Nanobody replacements at the interface with ubiquitin-related modifier 1

The target is ubiquitin-related modifier 1 from Scheffersomyces stipitis.

Target sequence: MGFKVKVEFLGGLDVISNKVREHSLKVPLEEGEATVKDLIELITKSIIADPKDIPVFIEDDTVRPGILVLINDTDWELEGMEEYVLESGDVFTFTSTLHGG

Starting nanobody (VHH), numbered sequentially along the chain: QVQLQESGGGLVQAGGSLRLSCTTSGRTSGIIAESWFRQAPGEEREFVGAINVVIDRIDYADSVKGRFTISRDNAKNTFYLQMNSLKTEDTAVYYCAAAVLVRGRGIEYYDYWGQGTQVTVSS

In silico complex, binder last:
Amino acid sequence: MGFKVKVEFLGGLDVISNKVREHSLKVPLEEGEATVKDLIELITKSIIADPKDIPVFIEDDTVRPGILVLINDTDWELEGMEEYVLESGDVFTFTSTLHGG
Amino acid sequence: QVQLQESGGGLVQAGGSLRLSCTTSGRTSGIIAESWFRQAPGEEREFVGAINVVIDRIDYADSVKGRFTISRDNAKNTFYLQMNSLKTEDTAVYYCAAAVLVRGRGIEYYDYWGQGTQVTVSS
């Protein structure tokens, strides 16, 4: 019941997840039913443990505009963004585009 | 629907220990995270720690790391907050909460909350 995907945080975004960059996440839905919108909710409610960190990741119920989203190394805009249907073994990368260091 | 009930609060001297319980009931199969929060008078609710089911990880706030431990008894649908080396600044109402995957309506932080249990740490 369920399937696994990988979530990666780059560009300093891993601060929202206690500085852990990679997460194996068990999606509690059948393969073919879950979308990136569901994944964003799962990330927010599981990987981001402290509520004060949510605004670093979320704005207006979706990923904050300054965050680049890749689905298997491809910009999510080419894959349908929040409507992309998750597949087992998919890799989702979230990276802050803020310049700095 | 999920119902949460805290128990185990009370008065304890600084340096002491106390164990809180949160019993969950209702449609618990959808729970993806279970957490403890606290709120002192005149302050905002503060995160204490959480069990994150879908990534199998327990996280703690920096202020309680090394002193507080969260655990779960699946057979009893109960999770615990073991509080050791208590300080007067740990005085607060402690709440348990649960998150579920709601799908289709905005992203909410935690979907269900208990009524709270008072913990008072005296000097």

Every structure and outcome here is a computed prediction, not a laboratory measurement.

1. The R103->H replacement in the binder's CDR3 is predicted to compromise affinity for the target. Arginine forms a salt bridge with target D38, rests against L29 and D38, and hydrogen-bonds to the E33 backbone, while its own backbone bonds to E41. With histidine, the binder cannot be placed reliably. The shorter, mostly neutral ring probably lacks the reach and charge that this acidic patch favors. The starting design remains the incumbent, the best design so far.

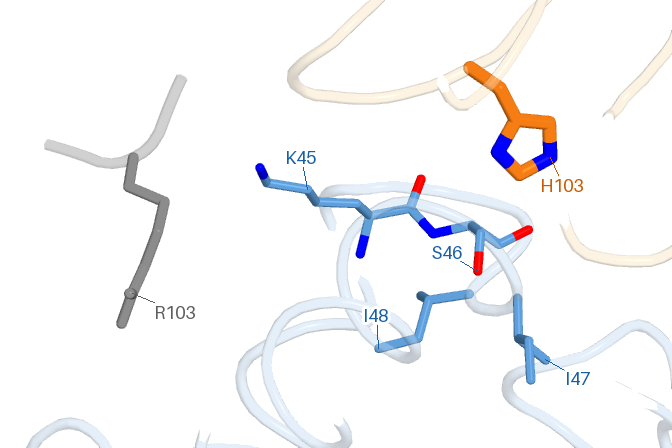
R103->H with the old binder laid onto the new pose, showing the old side chain in gray, the new one in orange, and target K45, S46, I47 and I48 in blue. These views use one predicted model apiece and draw its polar contacts as dashes; the text counts only contacts that most of the models share.

2. Predicted affinity for the V54->Q variant, in CDR2, goes up. Valine lies against target L25 and P28 and shares a backbone-to-backbone hydrogen bond with K26. Glutamine keeps that bond and the P28 contact but gives up L25, so the contacts do not explain the gain. Q54 is carried into the new incumbent.

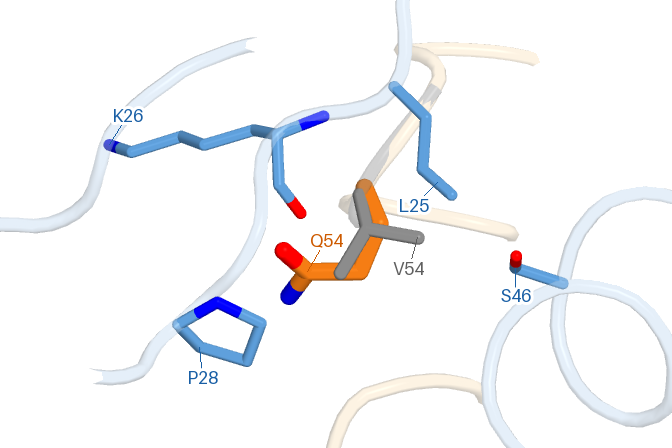
V54->Q beside target L25, K26, P28 and S46.

3. For G30->I in CDR1, modelled affinity declines from that of the incumbent. Glycine has no stable contact, and isoleucine only grazes target E30. Binder R103 gains a salt bridge with target E31, and binder Y110 reaches target A49 and P51. However, binder Q54, D59 and L101 lose their packing against target P28, A49 and L29, respectively. The added bulk may unsettle the interface while contributing little itself, and the design is set aside.

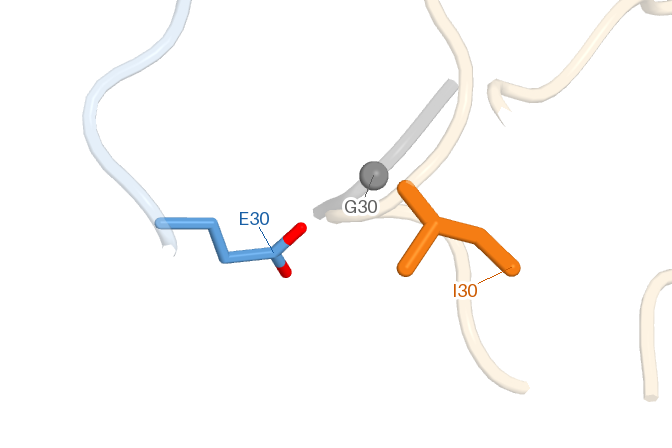
G30->I beside target E30.

4. G106->I in CDR3 leaves predicted affinity about as it is. Where glycine makes no lasting contact, isoleucine leans on target E41 and its backbone hydrogen-bonds to D61. Among other shifts, binder Q54 trades target P28 for S46, binder D59 bonds to target N18, and binder L101 leaves target L42. Gains and losses appear to cancel, and the incumbent keeps G106.

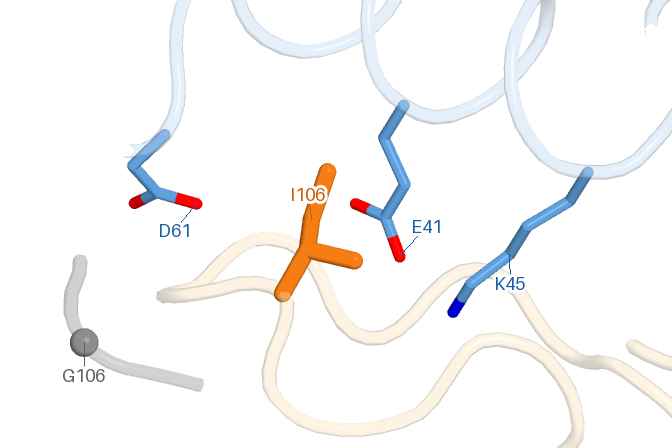
G106->I near target E41, K45 and D61, with the old binder laid onto the new pose.

5. The Q54->G replacement is predicted to spare affinity for the target. Removing the side chain ends the contact with target P28, but the backbone bond to K26 survives. In CDR3, L101 and R103 let go of target L29, and L101 picks up target E30 and D38. The result suggests that much of what position 54 contributes in this design comes from its main chain. The incumbent keeps Q54.

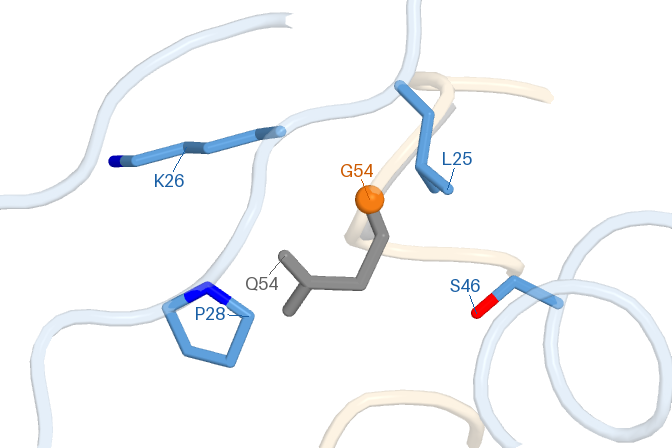
Q54->G beside target L25, K26, P28 and S46.

6. Predicted affinity for the Y109->Q variant goes down sharply. In the incumbent, this CDR3 tyrosine lies against target K45, whereas the glutamine design has no dependable binding pose. An aromatic ring offers a broad face to the hydrocarbon stem of lysine and may also brace the loop, roles that a flexible amide probably fills poorly. Y109 stays.

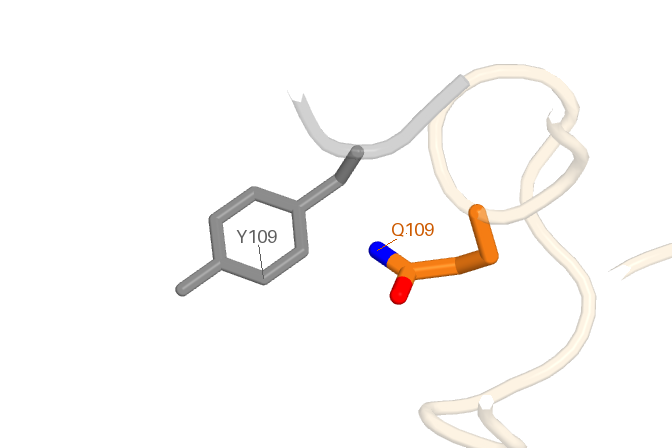
Y109->Q with the old binder laid onto the new pose and no target residue close enough to be drawn.

7. For V102->T in CDR3, computed affinity falls far below that of the incumbent. Valine engages the target through a backbone hydrogen bond to E41, and with threonine the placement of the binder becomes uncertain. That contact alone does not explain the loss, since threonine has the same backbone and a similar shape. One possibility is that a hydroxyl in place of a methyl disturbs the nonpolar packing that shapes the loop. V102 stays.

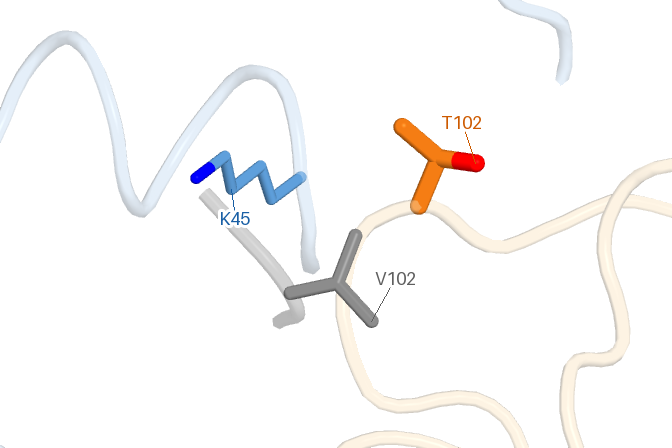
V102->T near target K45, with the old binder laid onto the new pose.

8. G30->I together with G106->I slightly improves predicted affinity. Neither glycine has a steady partner on the target. I30 now rests on target P28, while I106 again meets E41 and bonds through its backbone to D61. Elsewhere, binder I32 reaches target S46, binder D56 forms a salt bridge with target K26, and binder D59 bonds to target N18. Alone, the first replacement is unfavorable and the second neutral, so the small benefit seems to belong to the pair, which adds contacts without giving any up. Both enter the incumbent alongside Q54.

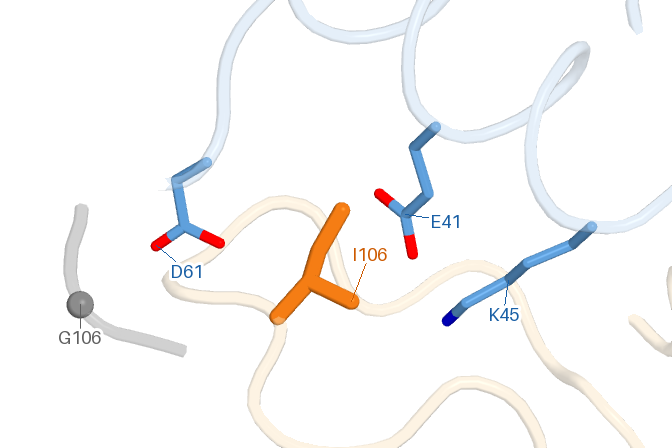
G106->I in the paired design near target E41, K45 and D61, with the old binder laid onto the new pose.

9. The N52->L replacement in CDR2 is predicted to boost affinity for the target. Asparagine sits against target S46, and leucine covers both S46 and A49. Nearby, binder Q54 adds contact with target S46 and a bond to the K26 backbone, and binder R57 bonds to the backbone of target S17. Binder I32 and D59 lose target S46 and N18, respectively. A nonpolar side chain plausibly suits the methyl group of A49 better than an amide does. L52 joins the incumbent.

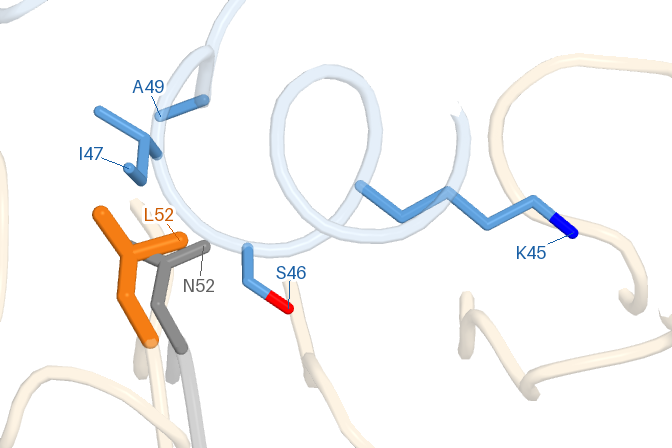
N52->L beside target K45, S46, I47 and A49.

10. Predicted affinity for the variant combining L52->N and I107->T goes down. Restored asparagine keeps target S46 but loses A49, while CDR3 position 107 has no persistent contact as either residue. Binder Q54 gives up its recent gains and binder D56 its salt bridge to target K26, although the I32 and D59 contacts return. This largely mirrors design 9 and points to the reversion, but an effect of T107 cannot be excluded. Neither replacement is kept.

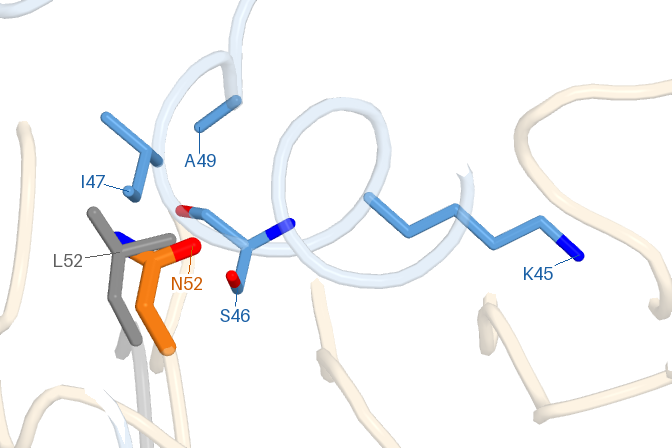
L52->N beside target K45, S46, I47 and A49.

11. For Q54->E with A99->Q, modelled affinity shows a large decline from the incumbent. Beforehand, Q54 bonds to the backbone of target K26 and touches S46, and A99 in CDR3 sits against target K45. Afterward, no trustworthy pose emerges. Glutamate cannot donate a side-chain hydrogen bond as glutamine can, and a larger residue at 99 may crowd K45, but this design cannot separate the two effects. Both replacements are dropped.

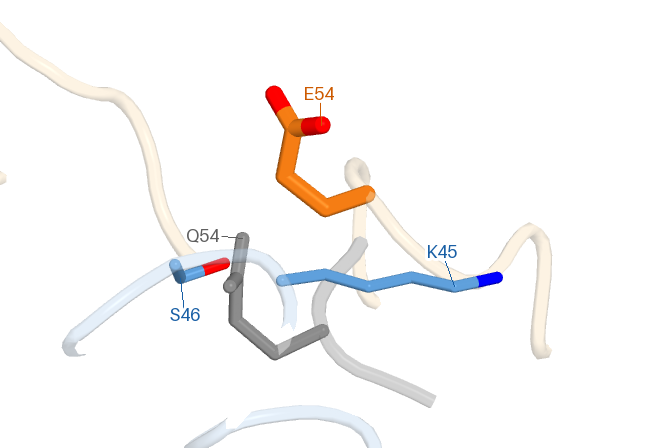
Q54->E near target K45 and S46, with the old binder laid onto the new pose.

12. L101->H with I107->Q, both in CDR3, leaves expected affinity about where it is. Leucine spans target L29, E41 and L42, of which histidine retains only L42. Glutamine at 107, unlike isoleucine, lies against target K45 and hydrogen-bonds to it. Other changes run both ways: binder K65 and G104 bond to target N18 and E41, while binder I30, L52 and D56 lose target P28, S46 and K26, respectively. New polar contacts may offset the lost packing, and the incumbent is unchanged.

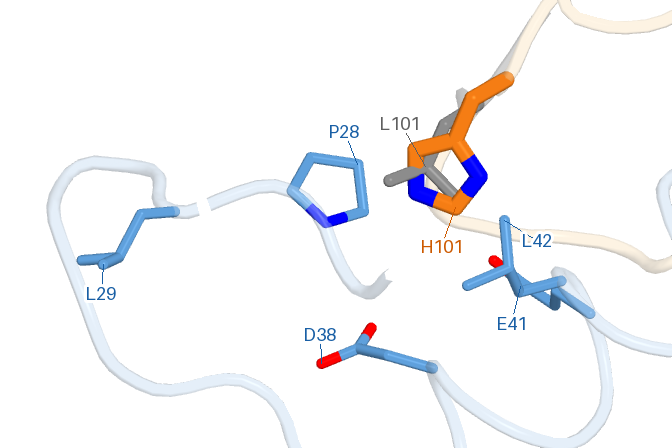
L101->H beside target P28, L29, D38, E41 and L42.

13. The D111->E replacement in CDR3 is predicted to compromise affinity severely. Aspartate forms a salt bridge with target K45. With glutamate, the binder adopts a different pose in which this residue lies against target L98. Because the charge is unchanged, the likely cause is geometry: an extra methylene may misplace the carboxylate relative to the lysine. D111 stays.

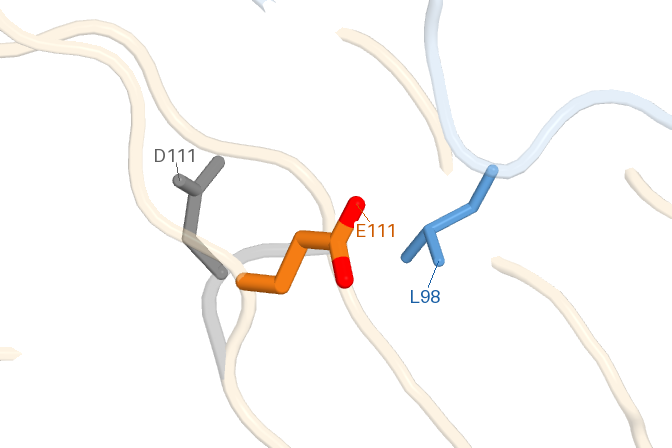
D111->E near target L98, with the old binder laid onto the new pose.

14. Predicted affinity for the L52->I variant goes down. Isoleucine holds target S46 but misses A49. The binder framework also loses contacts, F37 with target P51 and F47 with target A49 and D50, despite gains elsewhere such as a salt bridge from binder R103 to target E33. Asparagine likewise misses A49, so leucine's advantage probably depends on its shape as well as its nonpolar character. L52 stays.

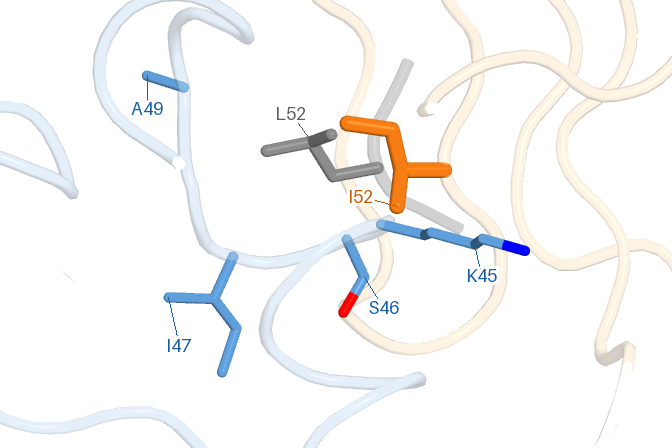
L52->I beside target K45, S46, I47 and A49.

15. For I55->V in CDR2, computed affinity shows no clear departure from the incumbent. Both side chains nestle against target L25 and I47, suggesting that this hydrophobic patch tolerates the loss of one carbon. Binder L52 and I106 gain target I47 and I40, while binder I30 and R57 lose target P28 and S17, respectively. The incumbent keeps I55.

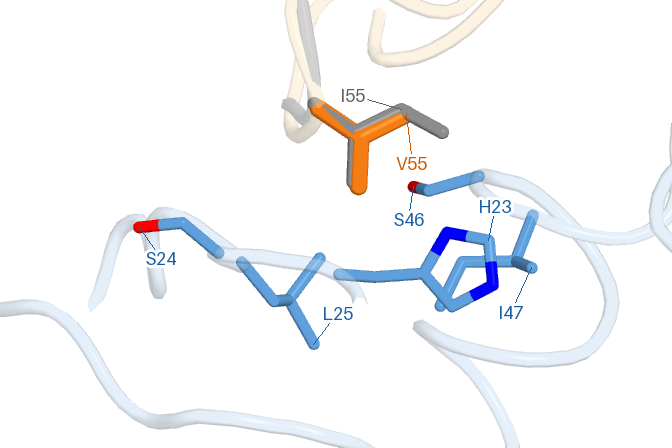
I55->V beside target H23, S24, L25, S46 and I47.

16. Q54->V, a return to the starting residue, improves predicted affinity. Valine gives up glutamine's side-chain bond to the target K26 backbone but keeps the main-chain bond and the S46 contact. It adds packing against target L25 and a backbone hydrogen bond to S46. Binder I32 also closes on target S46 and binder L52 reaches target I47, while binder Y109 loses target P51. The preference is the reverse of that in design 2, so the intervening replacements at 30, 52 and 106 appear to change what fits here. This design becomes the incumbent.

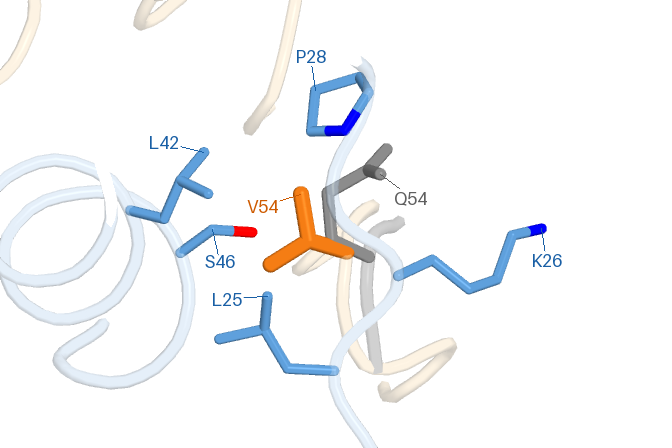
Q54->V beside target L25, K26, P28, L42 and S46.

Design 16 is the best overall and differs from the start by G30->I, N52->L and G106->I. Its predicted affinity is far better than that of the starting design, and its interface is modelled with confidence.

Final sequence: QVQLQESGGGLVQAGGSLRLSCTTSGRTSIIIAESWFRQAPGEEREFVGAILVVIDRIDYADSVKGRFTISRDNAKNTFYLQMNSLKTEDTAVYYCAAAVLVRGRIIEYYDYWGQGTQVTVSS

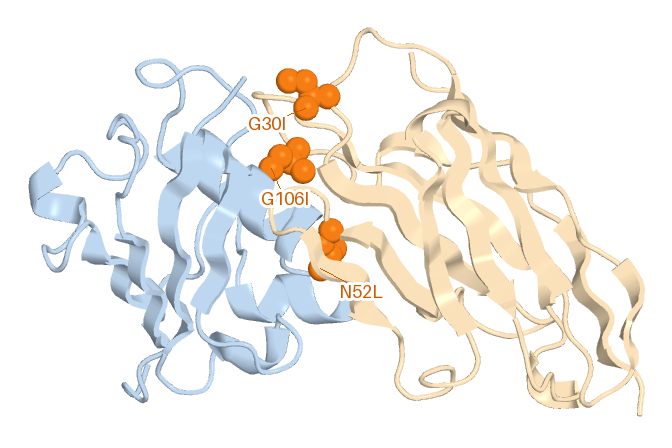
The whole final complex, with the target in pale blue, the binder in pale orange and the side chains that differ from the start as orange spheres.

The predictions favor a binder whose CDR3 engages the target helix around D38, E41 and K45. This calls for a long cationic side chain at binder 103, facing target E33 and D38, and a short acidic one at binder 111, facing target K45. Aromatic Y109 and nonpolar V102 are also favored, while binder A99 and L101 supply packing and the loop backbone bonds to target E41 and K45. Even the conservative changes V102->T and D111->E carry large predicted costs. They are best avoided, along with Y109->Q, R103->H and the pairing of Q54->E with A99->Q.

In CDR2, the predictions favor nonpolar side chains against target L25, S46, I47 and A49: leucine at 52 over isoleucine or asparagine, and either isoleucine or valine at 55. Position 54 pairs its backbone with target K26 and prefers valine to glutamine once binder I30, L52 and I106 are present. Binder D56 and R57 add polar links to target K26 and H23, and framework F37 and F47 cover target A49 to P51. Isoleucines at binder 30 and 106 give a slight predicted gain as a pair, though neither does alone, so each replacement is best judged in the design that will carry it.